# Editing a nanobody against an actinomycete octanoyltransferase

The target is an octanoyltransferase from Actinomycetes: MITSVQIVSLLDRGLVDYTQVDTLQRSTHEAVLAGGEDTIIVSQFTPTWTAGRHTKPEDIPSTTIPVIRTDRAGSATWHGPGQVVVYPVVRLREPVDLVQWIRAVEASVIDTVREVWELPVHRVEGRAGVWLTEEGRRDRKICAIGLKVARGATLHGIALNVDIDPVHAFEGIIPCGLTDADVTSLSWEGVATTVHDAASELLPRMVERISPCLATTPASVSYTTRSPL

The starting binder is a nanobody (VHH): EVQLVESGGGLVQPGGSLRLSCAASGFTFSSFTMSWVRQAPGKGLEWIGEINTGGTTKYNPSLKSLVTISRDNSKNTLYLQMNSLRAEDTATYYCTASIPTWYPGDSAADYWGQGTTVTVSS

Structure prediction before any mutation:
Amino acid sequence: MITSVQIVSLLDRGLVDYTQVDTLQRSTHEAVLAGGEDTIIVSQFTPTWTAGRHTKPEDIPSTTIPVIRTDRAGSATWHGPGQVVVYPVVRLREPVDLVQWIRAVEASVIDTVREVWELPVHRVEGRAGVWLTEEGRRDRKICAIGLKVARGATLHGIALNVDIDPVHAFEGIIPCGLTDADVTSLSWEGVATTVHDAASELLPRMVERISPCLATTPASVSYTTRSPL
Amino acid sequence: EVQLVESGGGLVQPGGSLRLSCAASGFTFSSFTMSWVRQAPGKGLEWIGEINTGGTTKYNPSLKSLVTISRDNSKNTLYLQMNSLRAEDTATYYCTASIPTWYPGDSAADYWGQGTTVTVSS
Repeated sequence: MITSVQIVSLLDRGLVDYTQVDTLQRSTHEAVLAGGEDTIIVSQFTPTWTAGRHTKPEDIPSTTIPVIRTDRAGSATWHGPGQVVVYPVVRLREPVDLVQWIRAVEASVIDTVREVWELPVHRVEGRAGVWLTEEGRRDRKICAIGLKVARGATLHGIALNVDIDPVHAFEGIIPCGLTDADVTSLSWEGVATTVHDAASELLPRMVERISPCLATTPASVSYTTRSPL
Repeated sequence: EVQLVESGGGLVQPGGSLRLSCAASGFTFSSFTMSWVRQAPGKGLEWIGEINTGGTTKYNPSLKSLVTISRDNSKNTLYLQMNSLRAEDTATYYCTASIPTWYPGDSAADYWGQGTTVTVSS
């Protein structure tokens, strides 16, 4: 049997609906549990908020765009144009090491941003995601991370801010009295790139970094640009 | 293999009680914060409560008087006792494990069981 990781990129579809991709993610999870290929789904969503299972009532944004409650880890986060969302839907090696999984996903993003765009991003203890910090300045998040493991296979993933419009990033946030954390993107940090190009740099590094966590080490990567939606 | 297996669901009449169990294996159970979450048909997820490594519980305020969460670390088992059940308590009940407090702040990942279904009906 040839073992591979399948890349299902929806970026050629432009902006896609969160709920449709969530349905695809769930069916993919069932397929992986049934012995199908480990799959990475790549999307850029129409504007939506998702509220993960650790969302406190005060963290739910007051907004006119959809707020969808979801079972990923973490709190509320925004998705929309200029953000690449990557869902590694994969079967983990037993015994499952949840910390190893988180660190592999974090490392894939950190390595990409550092190596390709030379931004000194890192994790911040006590905070989910990938961050840029600077003395005398509030921490700013460039990539949100929220994961779930069910029956030995994973769901959800990361949202990397490439070229988000600041107006959309603050929609539903109280403009005055913002929290102790900010949002940033590659473009705001001086990096000119596209969601497509950012995904092309991230995906090989993600496969490399997550491979030690997988139940079956992939021998190859295959790409599908056709939407199964 | 890491597993969280819920059991004890089923059909119960209104006003009844039910005890759900979650058997854990493949990780150090005593080192994780354990939680119960439920989802009624066609509804969103509702957090029930959690029990940390030291045995301290927190509950959804709307459910606090109806539920009790406990754990037995010697049996790697999490429990949910539910009393005075109503039709609106019909749901799939999930056991979850979250990374311990050595990672303060937001958890970036959770492990979930497959759920057990409770139906409250006359």

The site comprises the target's strand from I145 to A150, a hydrophobic helical patch of L98, V99 and I102, and loops bearing R53, H54 and R127. The nanobody's CDR3 pairs with that strand through backbone hydrogen bonds, and framework residue W112 continues the pairing.

Every structure and binding effect here is a computational prediction, not a measurement. Numbering is sequential along each chain and follows no antibody scheme.

## Round 1: S35P/T96Q

S35P/T96Q is predicted to weaken binding sharply. The binder's S35 in CDR1 and T96 in CDR3 both hydrogen-bond to target R53, and the variant has no reliable pose. Proline removes a hydroxyl and may distort the backbone, while glutamine may be too long, but their effects cannot be separated. The starting sequence remains the working design.

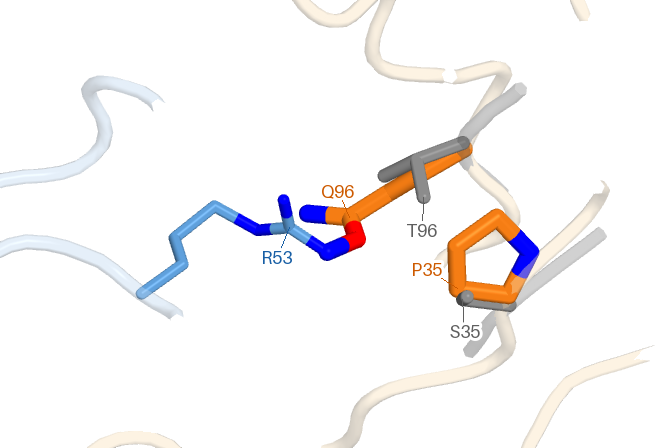
S35P/T96Q beside target R53, with old side chains in gray, new ones in orange and the target in blue. Each close-up shows one of several predicted models, with close polar atoms joined by dashes; the text counts only contacts that most of the models share.

## Round 2: P104D/A108S

For P104D/A108S, the computed call on binding is strongly unfavorable. In CDR3, P104 has no lasting target contact, whereas A108 rests against target I102 and pairs with the backbone of L147. The variant cannot be placed confidently. A hydroxyl may suit that hydrophobic spot poorly, or losing proline may loosen the loop.

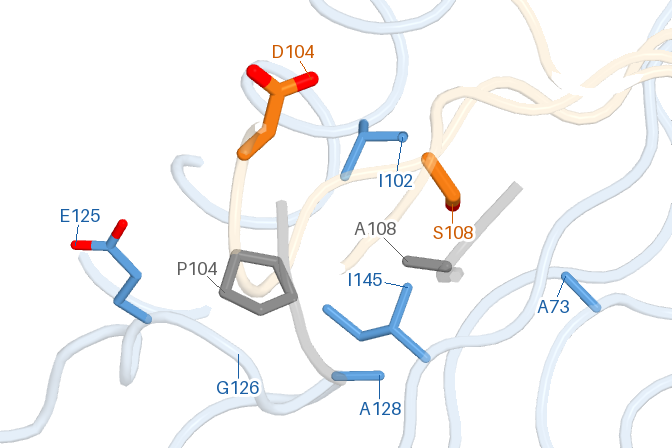
P104D/A108S laid onto the earlier pose, with target residues including I102, A128 and I145.

## Round 3: I99K/G105L

Carrying I99K/G105L, the nanobody is expected to bind far more weakly than the working design. Its I99 lies against the target's L98, V99 and I102, and no convincing pose survives the edits. Lysine would bring charge to a greasy patch, and leucine could restrict a CDR3 turn that glycine allows. Either might be responsible.

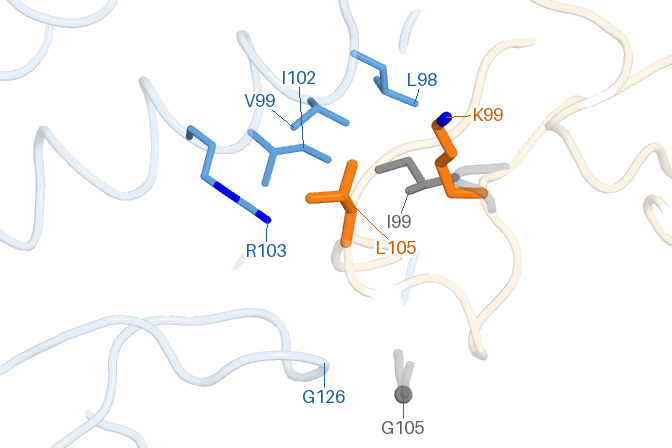
I99K/G105L with target L98, V99, I102, R103 and G126.

## Round 4: D110K

D110K is a large predicted regression from the working design. This CDR3 aspartate forms a salt bridge with target R53, hydrogen-bonds to H54, touches A73 and pairs with the backbone of V149. Lysine yields no trustworthy pose, plausibly because it removes the side-chain bonds and puts a positive charge beside the arginine.

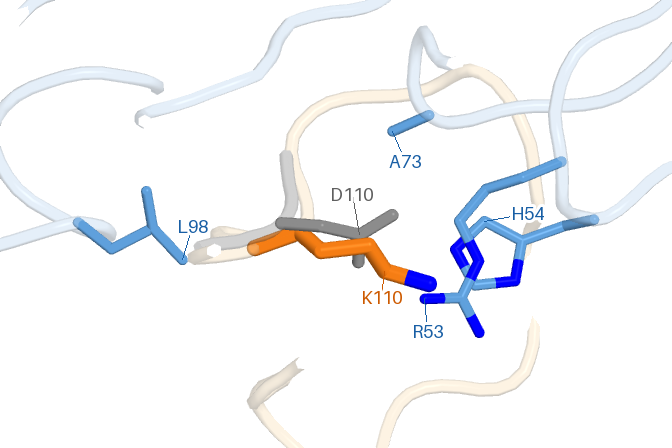
D110K laid onto the earlier pose, with target R53, H54, A73 and L98.

## Round 5: T33V

T33V leaves predicted binding about as it is. Neither threonine nor the similarly shaped valine makes a persistent target contact from this CDR1 position, so the hydroxyl seems to matter little. The edit is not kept.

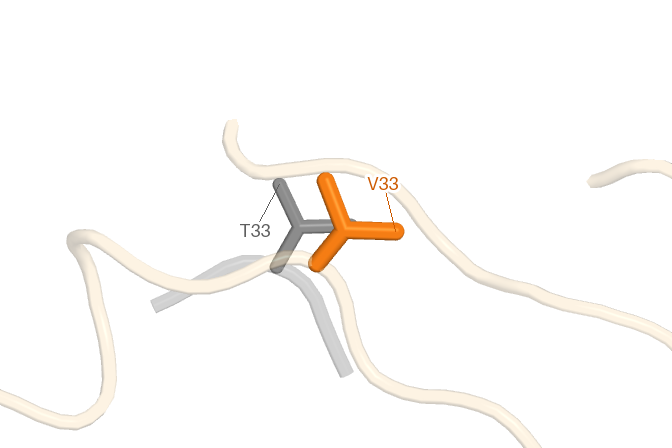
T33V, with no target residue near enough to draw.

## Round 6: A109L

The computed verdict on A109L is unfavorable. This CDR3 alanine sits among target L98, I102 and L147. Leucine keeps those neighbors and also reaches target W101 and V149, but the binder's A108 loses its packing against target I102. The larger side chain probably nudges the loop out of a snug fit, and alanine stays.

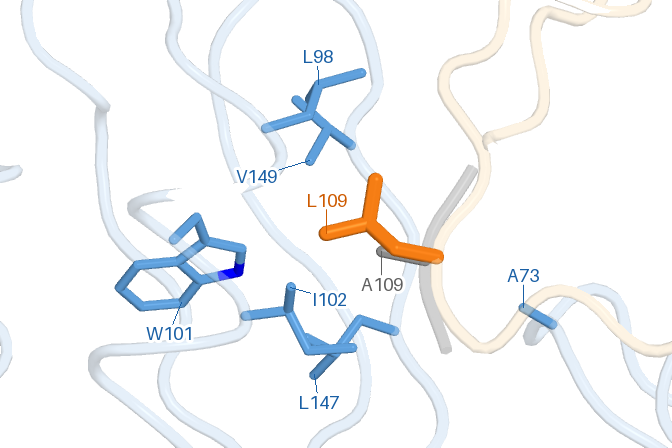
A109L among target A73, L98, W101, I102, L147 and V149.

## Round 7: D110M

With D110M, the nanobody is predicted to be a much weaker binder than the working design. Methionine cannot reproduce aspartate's salt bridge to target R53 and is a poor hydrogen-bond partner for H54, and no dependable pose emerges. Since a neutral replacement fails as lysine does, losing the carboxylate is a likelier common cause than charge repulsion alone.

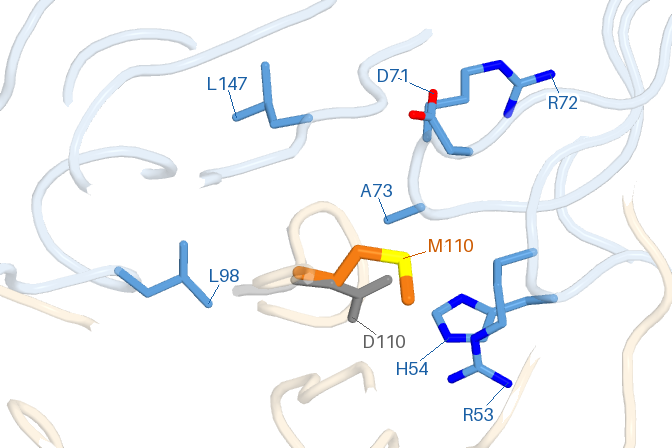
D110M with target residues including R53, H54 and A73.

## Round 8: W102K

W102K is a predicted improvement and enters the working design. The CDR3 tryptophan only grazes target E125, and lysine finds no regular partner, so the contacts do not explain the gain. Replacing a little-used aromatic ring with a well-solvated side chain may simply suit the loop.

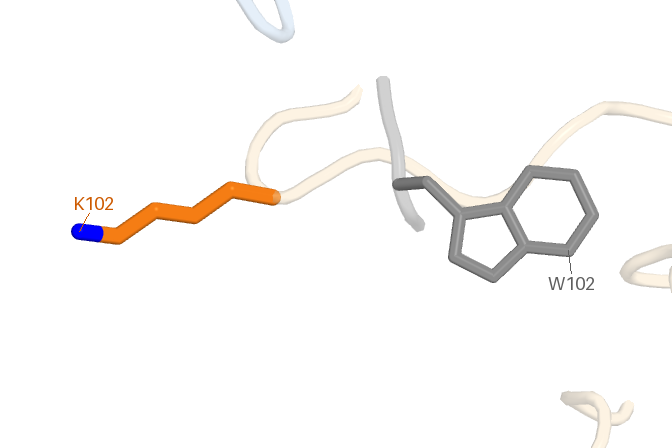
W102K with the old binder laid onto the new pose and no target residue near enough to draw.

## Round 9: S107V

S107V leaves modelled binding essentially unchanged and is not kept. Both side chains lie against target H54, and the CDR3 backbone keeps its hydrogen bond to target G74. Elsewhere, binder W112 gains contact with target A150. Against that, binder T96 stops packing against target R53, binder S98 loses a hydrogen bond to the same arginine, and binder D106 loses its backbone bond to target A128. These shifts may roughly cancel.

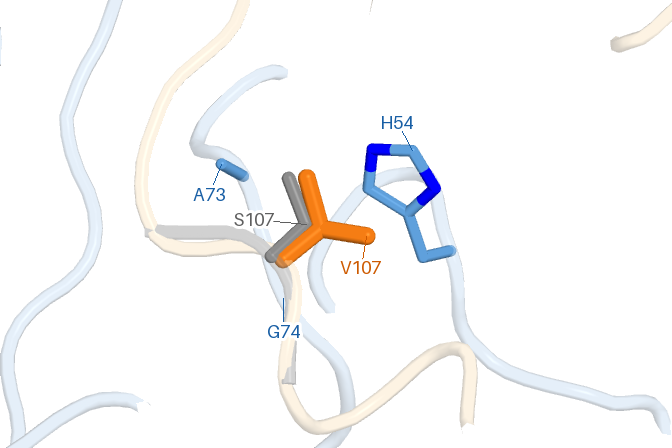
S107V beside target H54, A73 and G74.

## Round 10: D106I

For D106I, the prediction is strongly unfavorable. In the working design, this CDR3 aspartate lies against target R127, forms a salt bridge with it and bonds to the backbone of A128. The isoleucine variant has no reliable placement, which suggests that this second target arginine also needs an acidic partner.

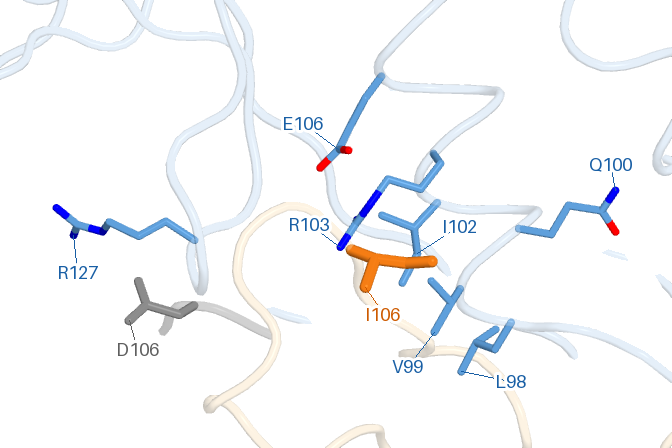
D106I laid onto the earlier pose, with target residues including V99, I102, R103 and R127.

## Round 11: T33V/Y111S

Carrying T33V/Y111S, the nanobody is expected to bind more strongly than the working design, and both edits are kept. Position 33 still has no lasting target contact. At the end of CDR3, Y111 rests on target V96 and V149, whereas serine only brushes L98 and V149. Binder S98 also loses its bond to target R53, and binder I99 its contact with target L98.

These losses do not explain the gain. The neutral result for T33V alone points toward Y111S, although that test uses an earlier background.

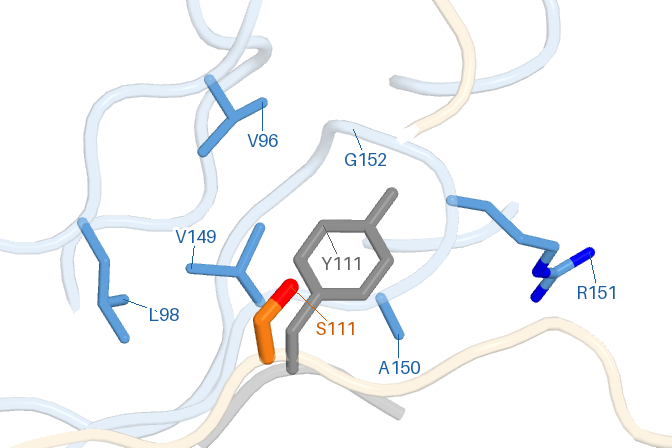
Y111S with target residues including V96, L98 and V149.

## Round 12: T101Y

T101Y brings no appreciable predicted change from the working design and is set aside. The CDR3 threonine skims target G126, and tyrosine only skims G126 and H54. Binder I99 regains target L98, binder K102 bonds to the backbone of target G126, and binder Y103 meets target R127, all without evident benefit.

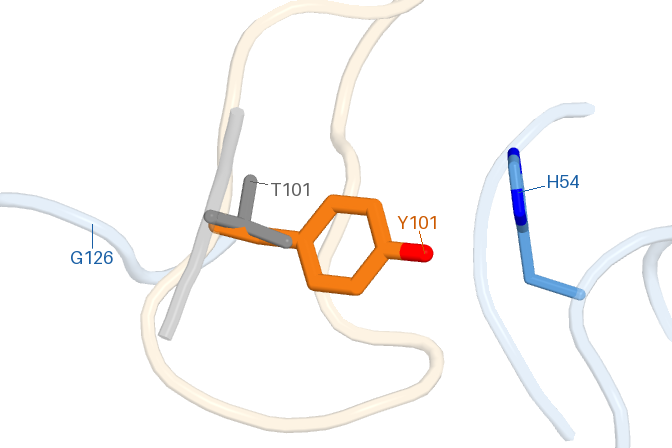
T101Y near target H54 and G126.

## Round 13: I99F/T101S

I99F/T101S is predicted to weaken binding greatly and is dropped. Phenylalanine touches target V99 as isoleucine does, and serine grazes target G126 as threonine does. Binder K102 and Y103 even gain contacts with target G126 and R127, respectively, so the contacts leave the loss unexplained. An aromatic ring may fit the helix poorly, but neither edit is tested alone.

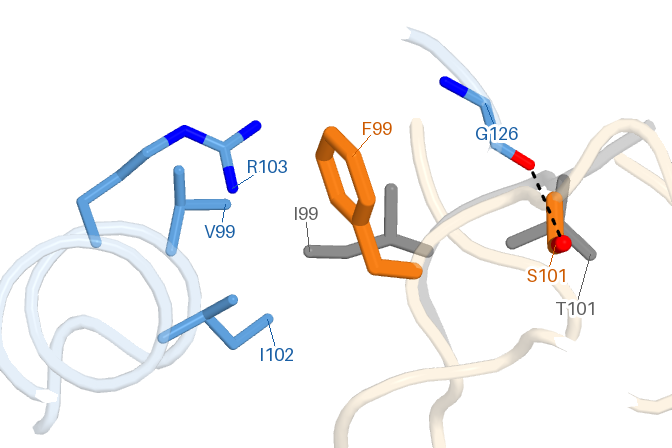
I99F/T101S with target V99, I102, R103 and G126.

## Round 14: S35W

The computed call on S35W is unfavorable, so serine stays. In the working design this CDR1 serine only just reaches target R53, while tryptophan presses against both R53 and H54. Its bulk may disturb these residues, which the binder's D110 also engages.

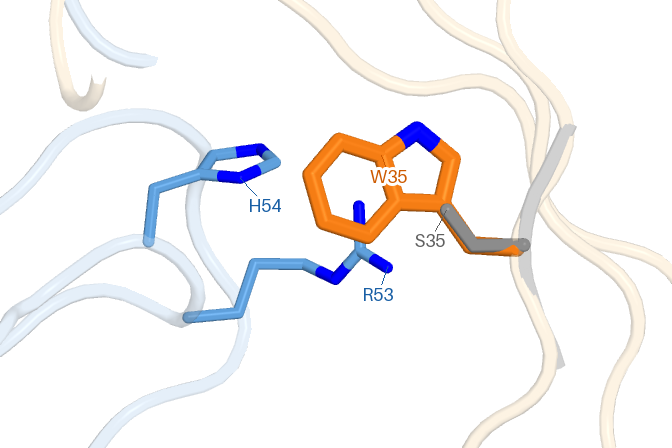
S35W beside target R53 and H54.

## Round 15: S107V

With S107V, now on the T33V/W102K/Y111S background, the nanobody is predicted to bind more strongly than the working design, and the edit is kept. Valine preserves the packing against target H54 and the backbone bond to G74, while binder D110 loses contact with target A73. Nothing there accounts for the gain. Valine may favor an extended backbone, but given the neutral result in round 9, any such benefit appears to depend on the surrounding sequence.

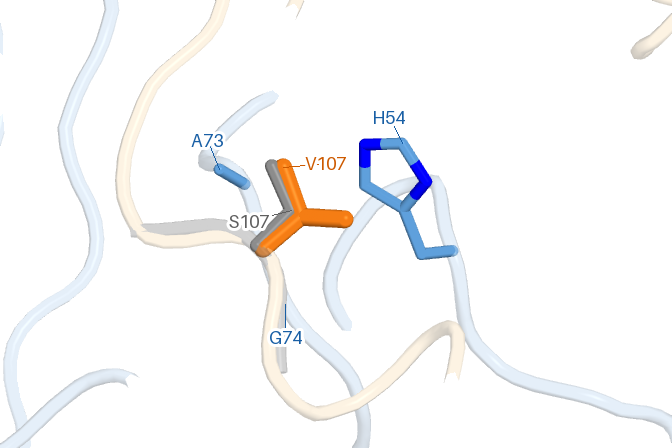
S107V with target H54, A73 and G74.

## The final design

The best design carries T33V/W102K/S107V/Y111S. It has a confidently modelled interface and is predicted to bind far better than the starting nanobody.

Its sequence is: EVQLVESGGGLVQPGGSLRLSCAASGFTFSSFVMSWVRQAPGKGLEWIGEINTGGTTKYNPSLKSLVTISRDNSKNTLYLQMNSLRAEDTATYYCTASIPTKYPGDVAADSWGQGTTVTVSS

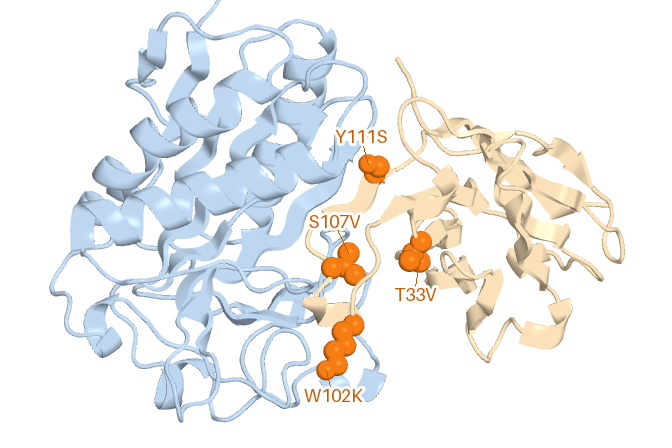
The final complex, with the target in pale blue, the binder in pale orange and the changed side chains as orange spheres.

## What this target wants from a binder

The predictions favor an interface carried by binder residues 106 to 112, whose backbone hydrogen-bonds to target G74, A128, L147 and V149. They favor aspartate at binder positions 106 and 110, facing target R127 and R53. Between these, alanines at 108 and 109 fit the hydrophobic surface around target I102, and valine at 107 suits the final background. Binder W112, never edited, lies against target R53, D71 and K148.

Around this core, the predictions support keeping the binder's S35 small and retaining T96 and I99, though the evidence for those two, as for A108, comes only from paired edits. Large aromatics at binder positions 102 and 111 appear dispensable, with lysine and serine there in the best design. The changes to avoid are removing either aspartate and adding bulk at binder positions 35 or 109, where extra contact comes with weaker predicted binding.